Tyr117 is the landmark of this site: a large aromatic side chain on a β-strand of the target, with the greasy Ile110 on a neighbouring strand, Lys112 and Lys113 in a short helix to one side, and Pro119 and Ala122 on the other. The target is a (2Fe-2S)-binding protein from Chloroflexota, and the sequence used may be one domain of it.

Target sequence: MDKKLKIKKTETGQCEKDDLSRRKFLQTGLKVLGGLALLELGGASLLYLRARSLEGEFGGIITVGKVDEFSPGSVVEIEDANFYLVRDAEGGFMAIYRRCPHLGCTVNWISKKGKFYCPCHAASFDQHGEFNSQLVSRALDIFPVFFENGMVKVDTVQVQARPHHLSEHIVYKPEL

The binder was a nanobody, a single antibody domain that makes most of its contacts through three loops, CDR1 to CDR3. Its residues are numbered sequentially along the chain.

Starting binder sequence: EVQLVESGGGLVQAGGSLRLSCVASGIDLSDDLMAWYRQPPGNERDWVATISDTKPDYADSVKGRFTVSRDNAKNTLYLQMNSLEPEDTATYYCWDFDDEIWGQGTLVTVSS

Here is the predicted structure of the unmutated complex.
Amino acid sequence: MDKKLKIKKTETGQCEKDDLSRRKFLQTGLKVLGGLALLELGGASLLYLRARSLEGEFGGIITVGKVDEFSPGSVVEIEDANFYLVRDAEGGFMAIYRRCPHLGCTVNWISKKGKFYCPCHAASFDQHGEFNSQLVSRALDIFPVFFENGMVKVDTVQVQARPHHLSEHIVYKPEL
Amino acid sequence: EVQLVESGGGLVQAGGSLRLSCVASGIDLSDDLMAWYRQPPGNERDWVATISDTKPDYADSVKGRFTVSRDNAKNTLYLQMNSLEPEDTATYYCWDFDDEIWGQGTLVTVSS
Repeated sequence: MDKKLKIKKTETGQCEKDDLSRRKFLQTGLKVLGGLALLELGGASLLYLRARSLEGEFGGIITVGKVDEFSPGSVVEIEDANFYLVRDAEGGFMAIYRRCPHLGCTVNWISKKGKFYCPCHAASFDQHGEFNSQLVSRALDIFPVFFENGMVKVDTVQVQARPHHLSEHIVYKPEL
Repeated sequence: EVQLVESGGGLVQAGGSLRLSCVASGIDLSDDLMAWYRQPPGNERDWVATISDTKPDYADSVKGRFTVSRDNAKNTLYLQMNSLEPEDTATYYCWDFDDEIWGQGTLVTVSS
């Protein structure tokens, strides 16, 4: 067996391979650590920005107050979120959107009359937002109402358009 | 018979003033939600002003120039129109939200 093969193998294969492996390992390690750092920063930034966008913008979950703070028959304007919180005589809740879905007109509550009105269509609505004018063909939009720890909460992300008011649109505090 | 009757319309030059009246008969306007609307020639009926009790509200195009008021003793709704512009040319209608009744209208023409 020739000594030439040993010399060739030792000079070219092992020395270059060992040096290249150390540089590759360090370079690969730095690239992997850098890539993981970018993914963590990018992921954390997206989560942080998404959370910030949901927080502090209108169209989120609004805590209005305790159930017992709202008398039956009351209508309270929630100015920041552009809706009225209605509690009817039977104690049920509705969150009625202040804007018409197509025209952007502001709906106003007149407490002496027990009615909402929209000047754009010369129309009025009852306390549940049901229309009582021949000039309008649909009820006022609502937001979902729910209860958590005795608090009334309104989901202003989900506008619900209604052809008519239905009794199922009224939300009652669960017993027990 | 239940009706609303508008009056006080006419021809006026730009910058002039008119006072419209809406007299009710057969109904009591006291505490009703009342409004003025106008219909320009060839256009849809537009909201002008609303009054609830003594709290008026106005369309942006007339704010500061028009004043809505009510005299319950005379069962009459008023619209004072100042600084009239040619764009104010329309038939003006009185509306009662509570009884859902229109008047017949009174024509206002504002010339240049």

Every structure and every effect on binding described here was computed, and none was measured.

In the starting model, the binder's CDR1 and CDR3 straddled Tyr117. Leu33 (CDR1) and Phe97 (CDR3) packed against it, and Phe97 also reached Ala122 and Ala123. Trp95 (CDR3) and the framework residues Tyr37 and Trp102 lay against Ala122, while Trp47 covered Pro119. Acidic binder residues faced the target's lysines: Asp32 and Asp98 formed salt bridges with Lys113, and Asp53 (CDR2) formed one with Lys112. Each round below altered the running best, which at first was this starting design.

The first round tested F97D in CDR3, replacing the phenylalanine that packed on Tyr117, Ala122 and Ala123. The variant ranked worse, and the running best stayed as it was. No reliable placement emerged for Asp97. A likely reason is that a small, charged side chain is a poor substitute for an aromatic ring against tyrosine and alanine.

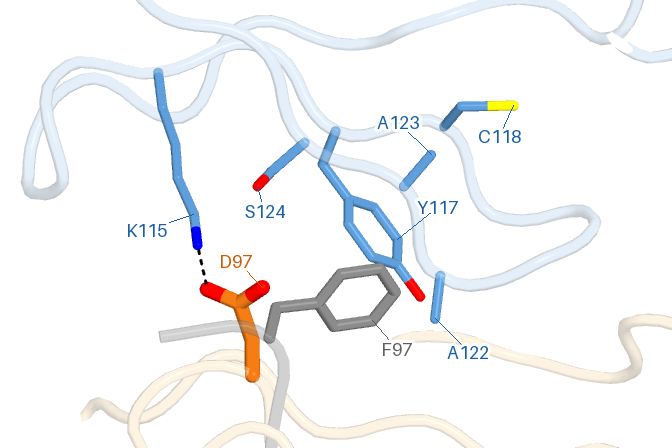
Close-up of F97D, with the old side chain in gray, the new one in orange and target residues Lys115, Tyr117, Cys118, Ala122, Ala123 and Ser124 in blue. In every panel, a dashed line is a polar contact in that particular model; the text goes by what most predictions agree on, which may be fewer bonds.

Next came S30Q in CDR1. Ser30 had no lasting contact with the target. The substitution is predicted to leave binding about where it was, so the running best did not change. Gln30 found no stable partner either, which fits a position that sits away from the interface.

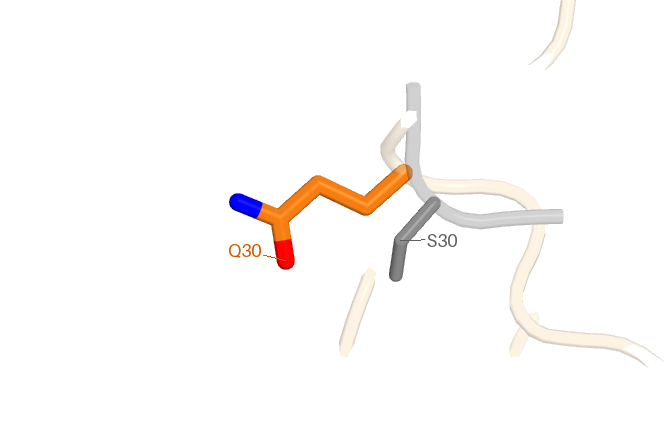
Close-up of S30Q, with the old binder laid onto the new pose and no target residue near enough to be drawn.

The third round returned to the centre of the site with L33V, which trimmed the CDR1 leucine that packed on Tyr117. It ranked level with the running best and was not carried forward. The binder shifted in the model: Val33 packed on Ile110 instead, and Phe97 gained packing there too. Asp32 switched its salt bridge from Lys113 to Lys112, while the salt bridges of Asp53 and Asp98 were lost. Perhaps the gains and losses roughly cancelled, since valine is smaller than leucine but still nonpolar.

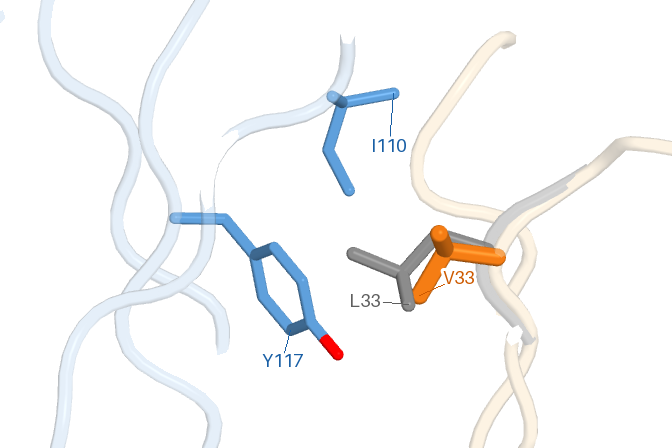
Close-up of L33V, with the old binder laid onto the new pose and target residues Ile110 and Tyr117 drawn.

F97T then revisited the CDR3 phenylalanine, still packed on Tyr117, Ala122 and Ala123 in the running best. This substitution is predicted to diminish binding, and it was dropped. Thr97 had no dependable position in the model. Threonine is uncharged, so charge cannot be the whole difficulty here; the loss of a large aromatic surface is the likelier common factor.

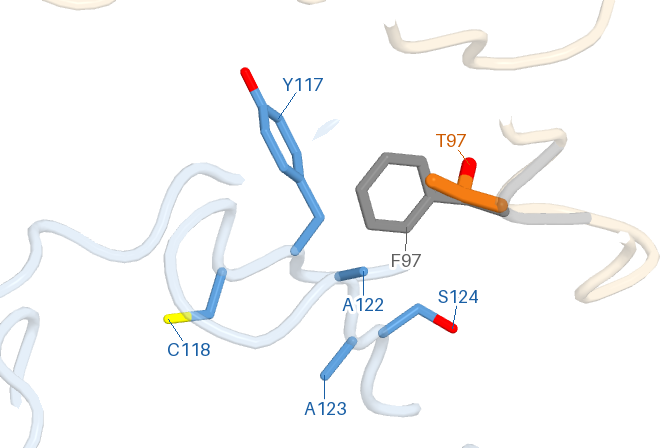
Close-up of F97T, with the variant laid onto the earlier design's pose and target residues Tyr117, Cys118, Ala122, Ala123 and Ser124 drawn.

In CDR2, T54E replaced a threonine that had no steady contact with the target. The variant ranked better and became the running best. Glu54 itself made no steady contact, so the benefit cannot be read from its own interactions. Around it, Tyr37 and Thr50 gained hydrogen bonds to Tyr117, and Trp95 now packed on that tyrosine. Against this, Asp32 lost its salt bridge with Lys113 and Phe97 its packing on Ala122. Why the substitution helped remains open.

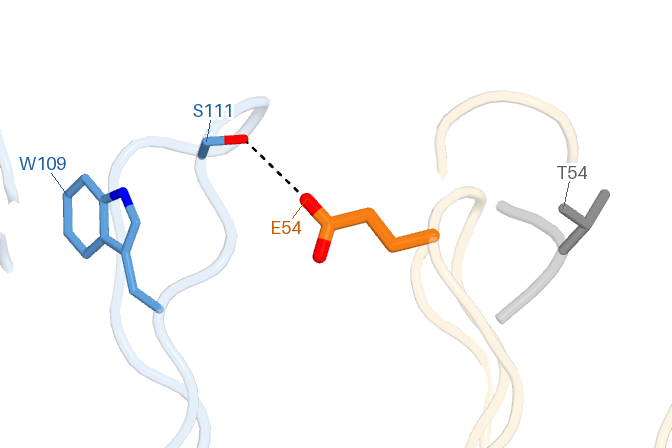
Close-up of T54E, with the old binder laid onto the new pose and target residues Trp109 and Ser111 drawn.

With Glu54 in place, D53P was tried at the neighbouring CDR2 position, where Asp53 held a salt bridge with Lys112. Binding is predicted to be diminished, and the running best was kept. Pro53 only grazed Lys112. Proline has no charge to offer a lysine, which probably accounts for at least part of the loss.

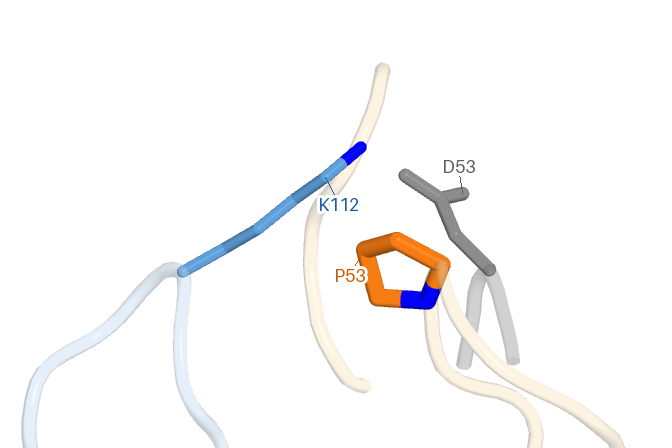
Close-up of D53P, with target residue Lys112 drawn.

D31E lengthened an acidic CDR1 side chain while keeping its charge. Asp31 had met the target through its backbone, which hydrogen-bonded to Lys113. The longer residue ranked worse and was not retained. Glu31 had no lasting contact, although Trp47 picked up packing on Cys120. Because the lost bond belonged to the backbone, the extra length may have disturbed how the loop sits rather than removed a side-chain partner.

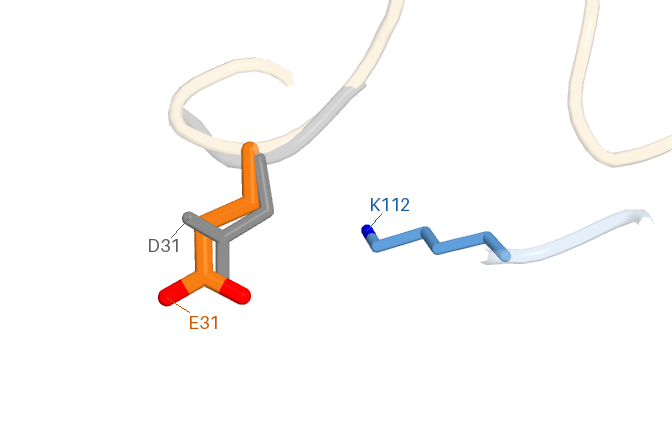
Close-up of D31E, with the old binder laid onto the new pose and target residue Lys112 drawn.

L29I made a subtler change, swapping one nonpolar CDR1 residue for another of the same size but different branching. Leu29 had no steady contact with the target. Even so, the variant ranked far worse, and the running best stood. Ile29 also stayed clear of the target, but the binder's pose moved: Tyr37 and Thr50 lost their hydrogen bonds to Tyr117, and Asp53 its salt bridge with Lys112. The altered side-chain shape may have upset the loop from within, though the contacts alone do not prove it.

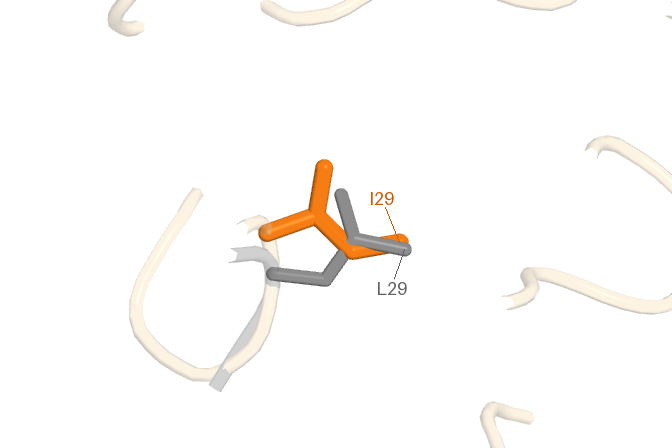
Close-up of L29I, with the old binder laid onto the new pose and no target residue near enough to be drawn.

The following round combined three substitutions: L33V in CDR1, with P56L and D57I in CDR2. In the running best, Leu33 packed on Ile110 and Tyr117, while Pro56 and Asp57 had no steady contact. The combination is predicted to boost binding, and all three substitutions were carried forward. Val33 touched Ile110 and Lys113 only lightly, Leu56 stayed free of the target, and Ile57 brushed Asn108. The clearest change was at Glu54, which now packed on Ile110 and Ser111 and hydrogen-bonded through its side chain to the backbone of Ser111. L33V had made little difference alone in an earlier background, but P56L and D57I were never separated, so the credit cannot be assigned.

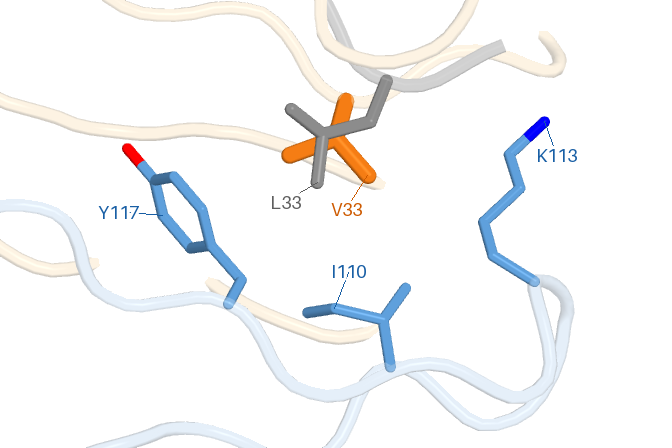
Close-up of L33V from the triple substitution, with target residues Ile110, Lys113 and Tyr117 drawn.

E54D tested that CDR2 glutamate directly. In the running best, Glu54 packed on Ile110, Ser111 and Lys112, and its side chain hydrogen-bonded to Ser111 and to the backbone of Ser111 and Lys112. The shorter acid ranked worse, leaving the running best in place. Asp54 kept the negative charge but held none of these contacts steadily, so reach appears to matter here as well as charge.

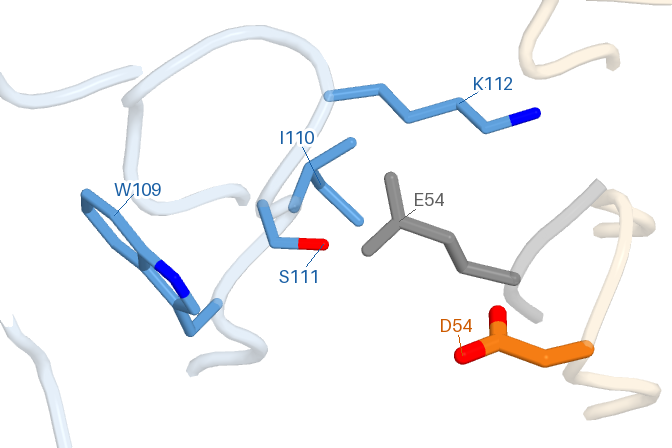
Close-up of E54D, with target residues Trp109, Ile110, Ser111 and Lys112 drawn.

W95V shrank the CDR3 tryptophan that packed on Tyr117 and Ala122. The variant ranked far worse and was set aside. The model gave no trustworthy position for Val95. Valine is nonpolar too, which suggests that what was missed was the size and aromatic surface of tryptophan.

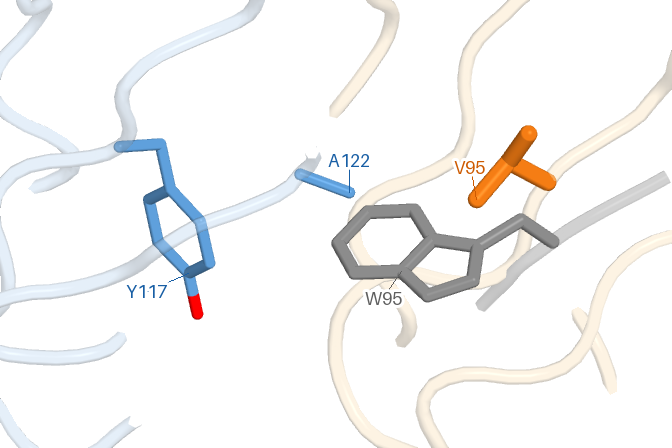
Close-up of W95V, with target residues Tyr117 and Ala122 drawn.

A35D placed a charge at the end of CDR1, where Ala35 made only slight contact with Tyr117. Binding is predicted to be strongly diminished, so the alanine was kept. Yet Asp35 gained both packing and a hydrogen bond with Tyr117, and Asp31 gained a salt bridge with Lys112. In exchange, Thr50 lost its hydrogen bond and packing on Tyr117, and Glu54 its packing on Lys112. A larger, charged side chain probably fits poorly in alanine's place, whatever new bond it makes.

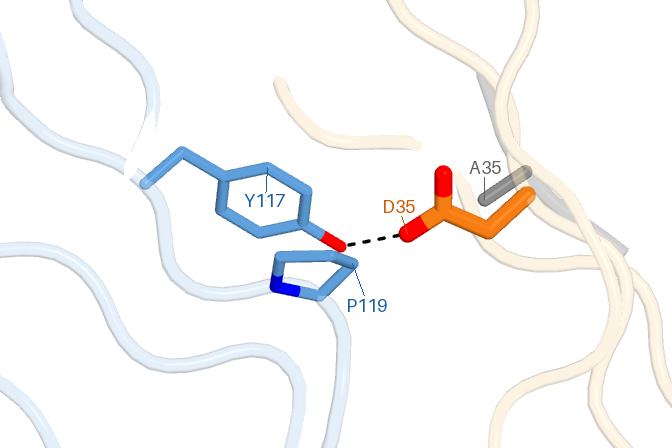
Close-up of A35D, with target residues Tyr117 and Pro119 drawn.

Another triple substitution joined D32E in CDR1, E54Y in CDR2 and W95I in CDR3. Asp32 had only lightly touched Lys113, Glu54 held its network around Ser111, and Trp95 packed on Tyr117 and Ala122. Together they ranked far worse, and the running best was unchanged. None of the three new side chains could be placed with confidence. The loss of glutamate's charge and of tryptophan's aromatic bulk may both have contributed, but the round cannot divide the blame.

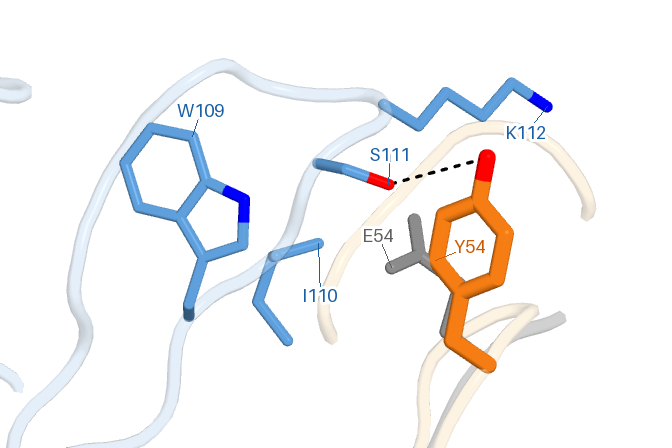
Close-up of E54Y from the triple substitution, with target residues Trp109, Ile110, Ser111 and Lys112 drawn.

K55I exchanged a charged CDR2 residue for a nonpolar one. Lys55 had packed on Ile110. The substitution ranked better and was carried forward as the new running best. Ile55 kept the packing on Ile110 and added Tyr117. A nonpolar side chain likely suits these two neighbours better than a lysine, whose charge gains nothing from them.

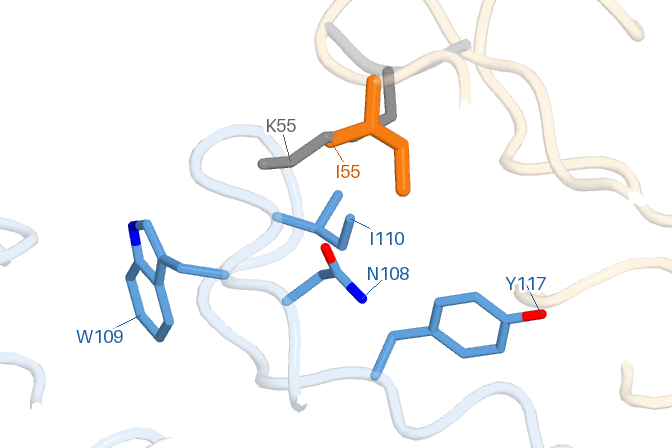
Close-up of K55I, with target residues Asn108, Trp109, Ile110 and Tyr117 drawn.

F97Y came next, adding a hydroxyl group to the CDR3 phenylalanine, which by now packed on Lys113, Lys115, Tyr117 and Ser124. The variant ranked worse and was not adopted. Tyr97 packed on Tyr117, Ala122 and Ala123 instead. Asp32 regained a salt bridge with Lys113, Val33 packed on Tyr117, and Trp95 hydrogen-bonded to the backbone of Ala122, but Tyr37 and Thr50 lost their hydrogen bonds to Tyr117. The added polar group may be unwelcome in this packed spot, even with the ring retained.

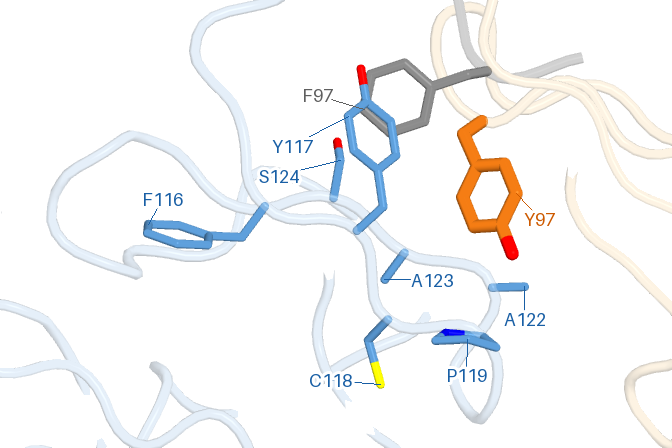
Close-up of F97Y, with target residues Phe116, Tyr117, Cys118, Pro119, Ala122, Ala123 and Ser124 drawn.

The overall best was therefore the design carrying L33V, T54E, K55I, P56L and D57I, which ranked far better than the start.

Final binder sequence: EVQLVESGGGLVQAGGSLRLSCVASGIDLSDDVMAWYRQPPGNERDWVATISDEILIYADSVKGRFTVSRDNAKNTLYLQMNSLEPEDTATYYCWDFDDEIWGQGTLVTVSS

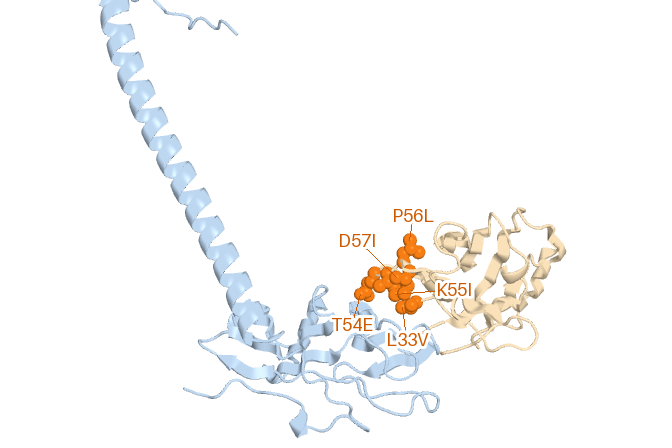
The whole final complex, with the target in pale blue, the binder in pale orange and the side chains that differ from the start as orange spheres.

The predictions favor a binder that surrounds Tyr117 with nonpolar and aromatic side chains and meets the neighbouring helix with acids. Position 97 favors phenylalanine: aspartate, threonine and even tyrosine all ranked worse. Position 95 favors tryptophan, since valine alone was costly and isoleucine failed as part of a combination. Position 55 favors a nonpolar residue such as isoleucine against Ile110 and Tyr117.

Near Lys112 and Ser111, position 54 favors glutamate, with its reach as well as its charge, and position 53 favors aspartate over proline. Aspartate is also preferred to glutamate at position 31, where the backbone makes the contact. Small alanine suits position 35, where a charge is best avoided. Position 33 tolerates leucine or valine, and position 30 seems indifferent. Leucine at position 29 deserves protection although it never touches the target. Leu56 and Ile57 arrived together with Val33, so their separate value is unknown. Tyr37, Thr50 and Asp98 contact Tyr117, Pro119, Ala122 or Lys113 in the final model, but they were never varied, so their importance is only inferred.